# A nanobody against a bacterial PH domain-containing protein

The target is a bacterial PH domain-containing protein, or possibly one domain of it.

Target sequence: MAESNDNDNDNLERWVQTFNKGHGYAGVFNSDTKDDMRIVERSTIEEWRVSIEMEFGIVSDTPQPNPDDPPDFFVSIGGQQLNVELVQMVEQEYKQRAANDETPFSGQLFQDMQWSRERFVSKLNELIANKGKKYEKAGVRIDVLLIHTAEPWLTSTEAQAWLEVEEIMPHPSIRSASLLFDYEPGRGVDHWPVLTVCGELIQKS

Starting nanobody, numbered sequentially along the chain: QVQLVESGGGLVQVGGSLRLSCVVSGSISSLYIMGWYRQAPGKRREMVADITLFGRTYYAGSVKGRFTISRDNAKKTSYLQMNNVKPEDTGVYYCRLEYAKDYWGQGTQVTVSS

Backbone model:
Amino acid sequence: MAESNDNDNDNLERWVQTFNKGHGYAGVFNSDTKDDMRIVERSTIEEWRVSIEMEFGIVSDTPQPNPDDPPDFFVSIGGQQLNVELVQMVEQEYKQRAANDETPFSGQLFQDMQWSRERFVSKLNELIANKGKKYEKAGVRIDVLLIHTAEPWLTSTEAQAWLEVEEIMPHPSIRSASLLFDYEPGRGVDHWPVLTVCGELIQKS
Amino acid sequence: QVQLVESGGGLVQVGGSLRLSCVVSGSISSLYIMGWYRQAPGKRREMVADITLFGRTYYAGSVKGRFTISRDNAKKTSYLQMNNVKPEDTGVYYCRLEYAKDYWGQGTQVTVSS
């Protein structure tokens, strides 16, 4: 009889190892300085570049950091320079508790950490709307909002299924949005999962 | 102050292997990108390999498939494994650390002999 919960055990083991090594919910991305954050973003956008090439066949030039942020980077694809902005999708309360070494949370049950389709859609809509308003006020158009998530219990497979049946609300100041996950074991590849949230990564002429 | 100390250079025969190490010392963030560059006599310094915070690697075309960069964050160390070396790999190898600015080691000589 096939083991019906092998994916659940793999996800739990990954989550446990991440938290035990201090790279949990906020570990790798919890930085105290602007310079630290630039290194995290610089490394994250490189993973995104590999992922869009492997998943979509889209090849890009080396990202150029923008000292006059926003956007965080300029990226050239097909001779077009794109404005790329990186953001994290996190629950602020859980991020703060992880930064204080309070993980796993005392008394937490799996249901407290589970994602639902409703929560996922709500969080993406909130993030895009809030960032879109910020860019609109700044007079900046963003070609790619690169949303990075390291949420435990949110897998790319679940997110993909939900995006196939849910519409994420766009914003005029953001042409497209990508959702990038951390490495997921068991997919047979080493690049990070990437999904299109809304819009199109490349504008056809 | 931040210092990068390379080691492991020396003489190696064509087709042989050599492992370079770079240890980061001093007061700096634990979040940085590491790399290796090299400079042959009379040539400009060129990128050999880079490794990001998350371990993503990039290589110059001339070394891809022969060299491997890795890092051990707990030891603040970058490694360059050089396999199947060729005479054109001869030069001074510099460790690079990218953070608020570029930091460079003083270099370690690699000489490939036939």

The site is largely helical. Along the target, acidic D35 and D36 lead into hydrophobic I39 and V40, then R42, S43, T44 and acidic E46 and E47, with loop residues V28 and W192 nearby.

All structures and outcomes here are computed predictions, and no binding has been measured.

## 1. S29I and L31Y

Under S29I and L31Y, both in CDR1, the predicted interface becomes much weaker. Y31 extends leucine's contact with target D36 to I39 and V40, but I29 cannot replace serine's hydrogen bond to D36, and the pose shifts. Either edit could be responsible, so the starting sequence remains the best design so far.

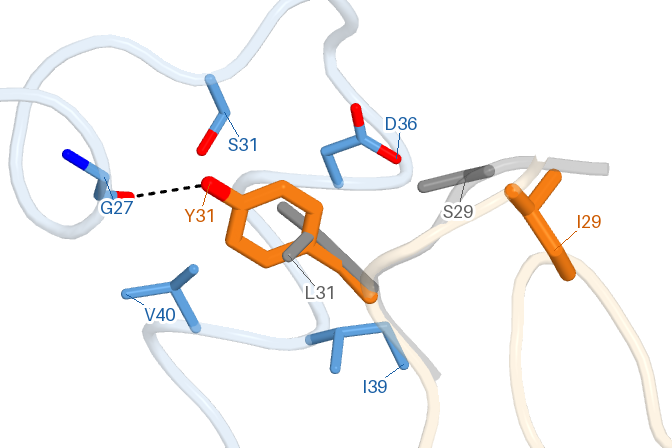
L31Y and S29I near target D36, I39 and V40, with old side chains gray, new ones orange and target residues blue. The close-ups each come from a single predicted structure, whose polar contacts are dashed; the text counts only contacts that most of the models share.

## 2. F54L

The modelled interaction with the F54L variant suffers badly. In CDR2, F54 nestles against target V28, S43, T44 and W192; with leucine, no reliable pose emerges. Hydrophobicity alone seems insufficient where a broad, flat ring fits.

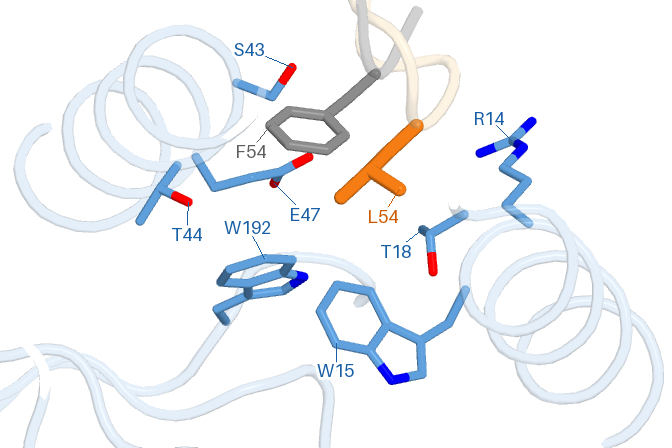
F54L with target S43, T44 and W192.

## 3. L53Q

Predicted affinity for the L53Q variant falls sharply. L53 covers target I39 and V40 while its backbone hydrogen-bonds to S43. The variant cannot be placed with confidence, plausibly because a polar amide suits that greasy patch poorly.

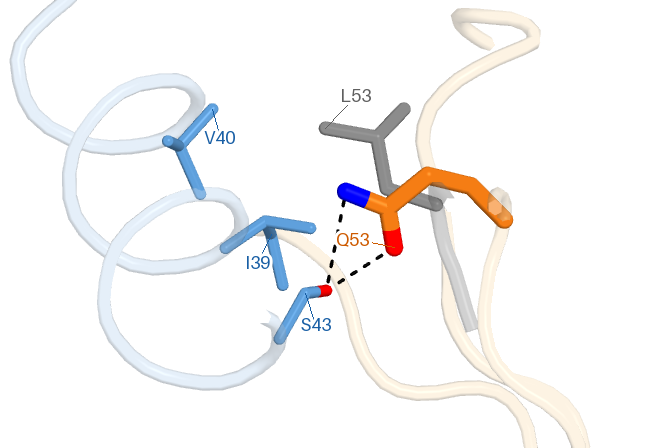
L53Q beside target I39, V40 and S43.

## 4. L53I and Y99K

Together, L53I and Y99K probably impair binding, according to the model. I53 keeps the backbone bond and rests on target V40 and S43, leaving I39. In CDR3, K99 forms a salt bridge with D36 but gives up tyrosine's hydrogen bond to T33 and its contact with I39. Uncovering I39 may contribute, though the edits cannot be separated.

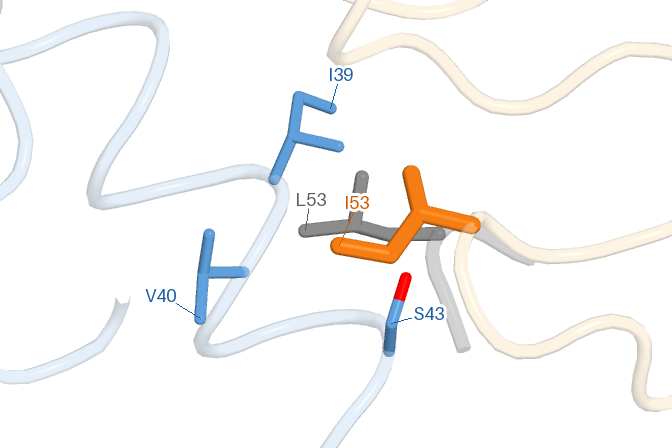
L53I beside target I39, V40 and S43.

## 5. L31M and F54D

Computed for L31M with F54D: much weaker binding. Without a dependable pose, methionine cannot be compared with leucine against target D36. Aspartate replaces the ring at 54 with a charge near target E47, making it the likelier culprit given F54L.

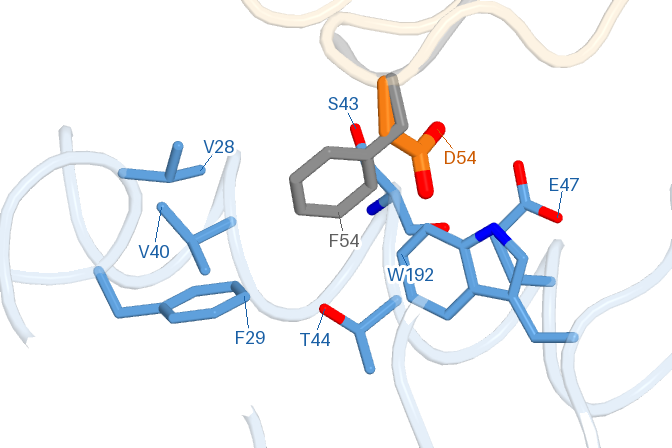
F54D laid onto the earlier pose, among target V28, T44, E47 and W192.

## 6. I33V and A100G

With I33V and A100G, the interface is predicted to weaken greatly. In CDR1, I33 lies against target I39 and R42, while A100 in CDR3 touches D35. Each edit removes just one carbon, yet the pose becomes uncertain.

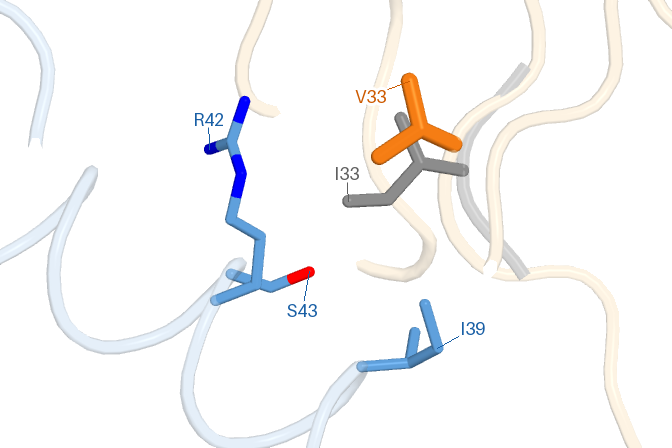
I33V laid onto the earlier pose, near target I39, R42 and S43.

## 7. S29Y and T52Q

The predicted interaction suffers heavily with S29Y and T52Q. Serine hydrogen-bonds to target D36, and threonine in CDR2 sits against S43 and E46. Both replacements are bulkier and could crowd the interface, but there is no trustworthy pose to check.

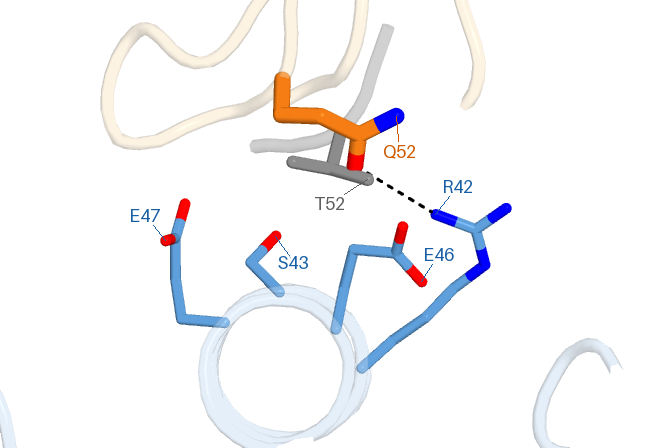
T52Q near target S43, E46 and E47.

## 8. T52N and E98D

Predicted affinity drops steeply for T52N with E98D. N52 stays on target S43 but trades contact with E46 for a hydrogen bond to E47. In CDR3, the shorter D98 preserves the salt bridge to R42. Binder Y58 also loses its hold on E46.

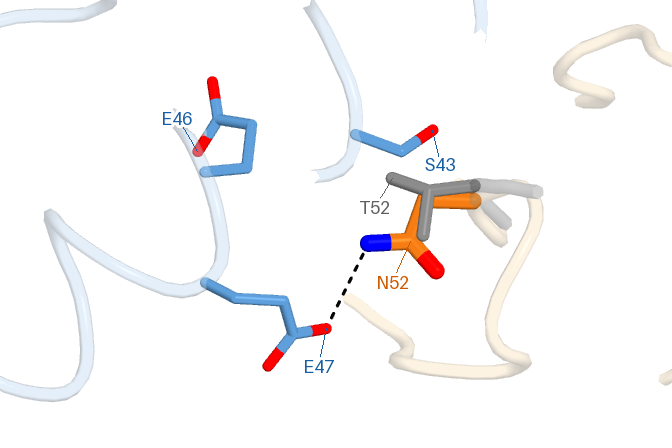
T52N with target S43, E46 and E47.

## 9. T52N

Alone, T52N probably impairs binding in the model. Asparagine again leaves target E46 for E47, a bond that apparently cannot make up for threonine's fit. The loss is smaller than in design 8, suggesting that E98D added a cost there despite keeping its salt bridge.

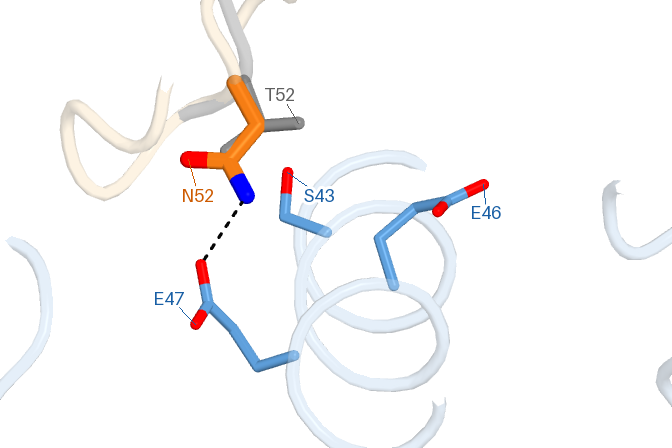
T52N alone, near target S43, E46 and E47.

## 10. L31F and G55N

Computed for L31F with G55N: tighter binding. F31 reaches beyond target D36 to I39 and V40, a natural surface for a nonpolar ring. Position 55 in CDR2 makes no lasting contact before or after, though an indirect effect is possible. Tyrosine made similar contacts in design 1, which casts suspicion on S29I there. Both edits are carried forward.

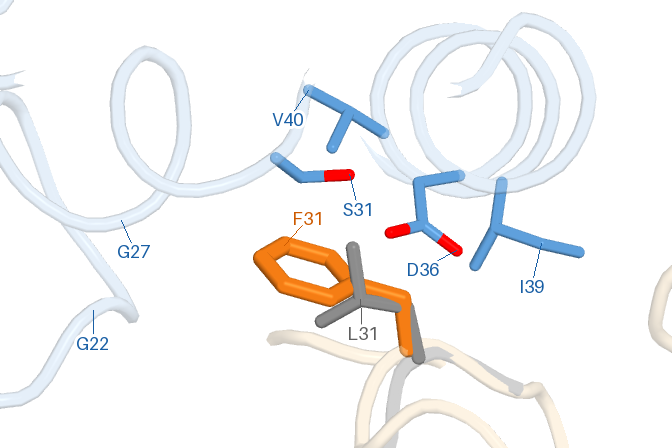
L31F against target D36, I39 and V40.

## 11. S30D, F31K and L53I

Under S30D, F31K and L53I, the modelled interface becomes stronger. D30 grazes target K21, where serine had no stable contact. K31 leaves I39 and V40, lying along V28, S31 and D36 and hydrogen-bonding to the K21 backbone; its charge should suit acidic D36.

I53 shifts from I39 toward S43, keeps V40 and adds a backbone bond to T18, while binder F54 gains target F29 and E47. No single edit can take the credit, and all three enter the best design so far.

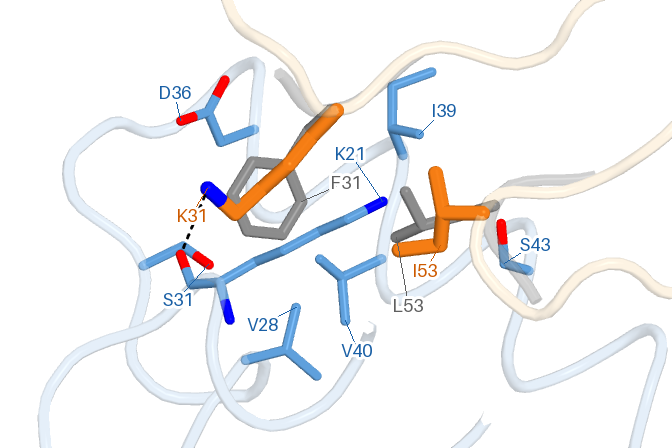
F31K and L53I with target K21, V28, D36, V40 and S43.

## 12. T52S and I53T

The computed interaction suffers severely with T52S and I53T, and no convincing pose remains. Serine removes a methyl group beside target S43 and E46, while threonine puts a hydroxyl where isoleucine met V40. Both losses of nonpolar surface may matter.

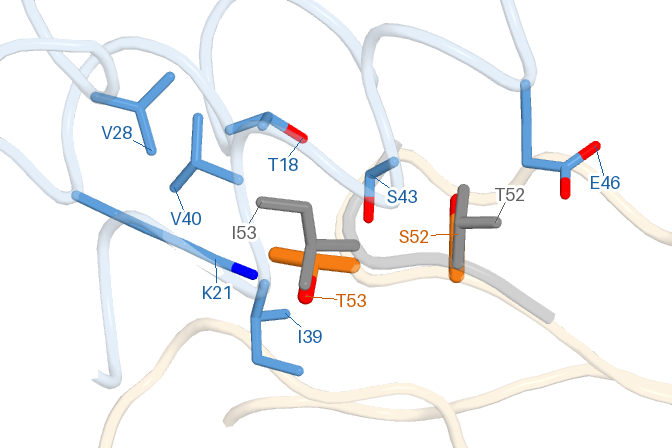
I53T and T52S laid onto the earlier pose, near target V40, S43 and E46.

## 13. A100G

Predicted affinity for the A100G variant stays about the same. Glycine only brushes target D35, where alanine rested, and binder E98 picks up I39. The methyl looks dispensable, pointing to I33V as the trouble in design 6, although the background differs. Alanine stays.

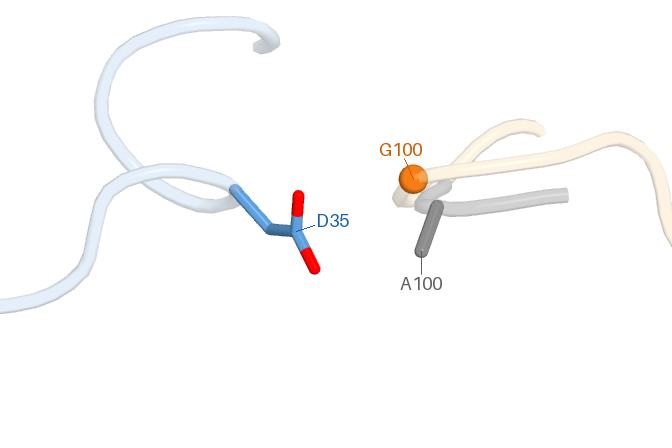
A100G beside target D35.

## 14. Y58I

Y58I, in CDR2, probably improves binding, by the model's estimate. Tyrosine lies against target E46 and hydrogen-bonds to its side chain and backbone; isoleucine keeps only the nonpolar contact. The contacts do not explain the gain. The edit joins the best design so far.

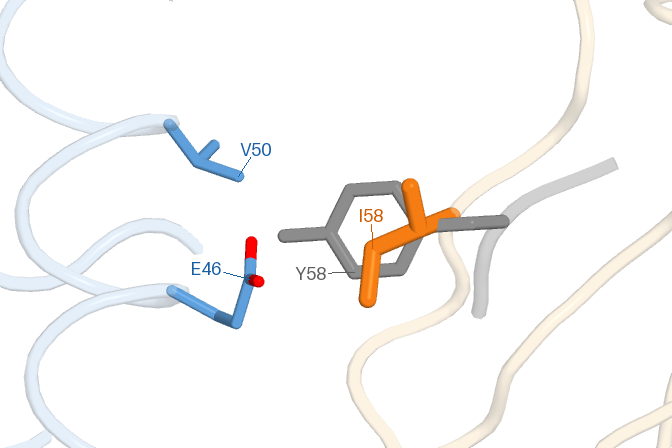
Y58I near target E46 and V50.

## 15. Y99H

Computed for Y99H: essentially unaltered binding. Histidine still touches target D35 and hydrogen-bonds to D36. It loses tyrosine's packing against D36 and I39 but adds a backbone bond with R38, apparently an even trade. Tyrosine is retained.

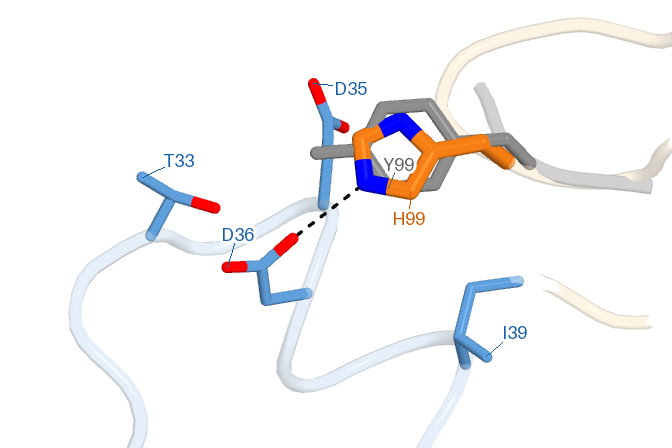
Y99H near target D35, D36 and I39.

## 16. S29T, T52Q and I53L

Under S29T, T52Q and I53L, the predicted interface becomes far weaker. T29 keeps the bond to target D36, Q52 adds one to S43, and L53 returns to I39. Binder F54 gains a backbone bond to R14, but K31 swings from target K21 and S31 toward I39 and V40. T52Q is a suspect, since every design that replaces T52 fares worse, but it is not isolated here.

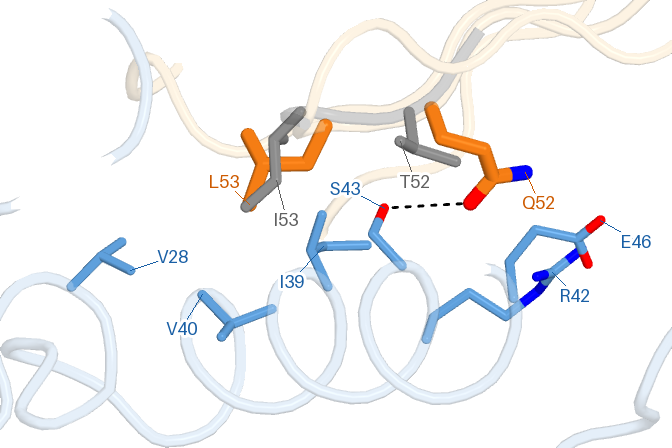
I53L and T52Q with target I39, V40, S43 and E46.

## The overall best

Design 14 is the overall best, differing from the start by S30D, L31K, L53I, G55N and Y58I. Its modelled pose is confident and its predicted binding much stronger.

Final sequence: QVQLVESGGGLVQVGGSLRLSCVVSGSISDKYIMGWYRQAPGKRREMVADITIFNRTIYAGSVKGRFTISRDNAKKTSYLQMNNVKPEDTGVYYCRLEYAKDYWGQGTQVTVSS

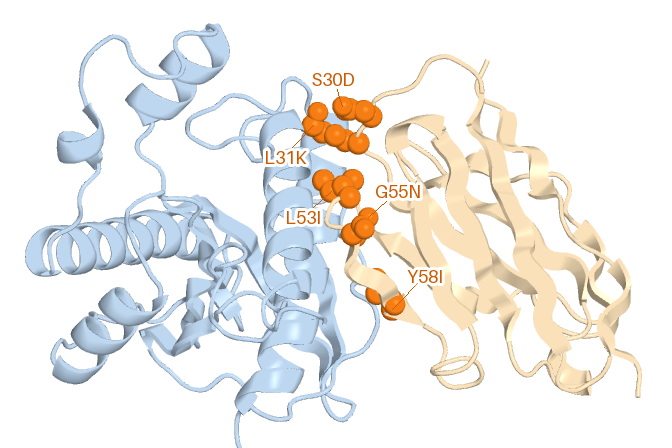
The final complex, with the target pale blue, the binder pale orange and side chains that differ from the start as orange spheres.

## What this target wants

The predictions favor an interface centered on CDR2: compact threonine at 52 against target S43 and E46, an aliphatic residue at 53 over V40, and phenylalanine at 54, finally surrounded by target residues including W15, V28, F29 and W192. At 58, isoleucine is preferred to tyrosine. Binder R56, never varied, forms salt bridges with E47 and D190.

Around target D36, they favor a small hydrogen-bonding residue at 29, lysine at 31 in the company of D30 and I53, and tyrosine or histidine at 99. Binder I33 and E98 seem best left against R42, while 100 accepts alanine or glycine.

The edits to avoid, on these predictions, are replacing T52, making 53 polar and removing the ring at 54, and probably also shortening 33 or 98. An extra hydrogen bond or salt bridge is no guarantee of better predicted binding.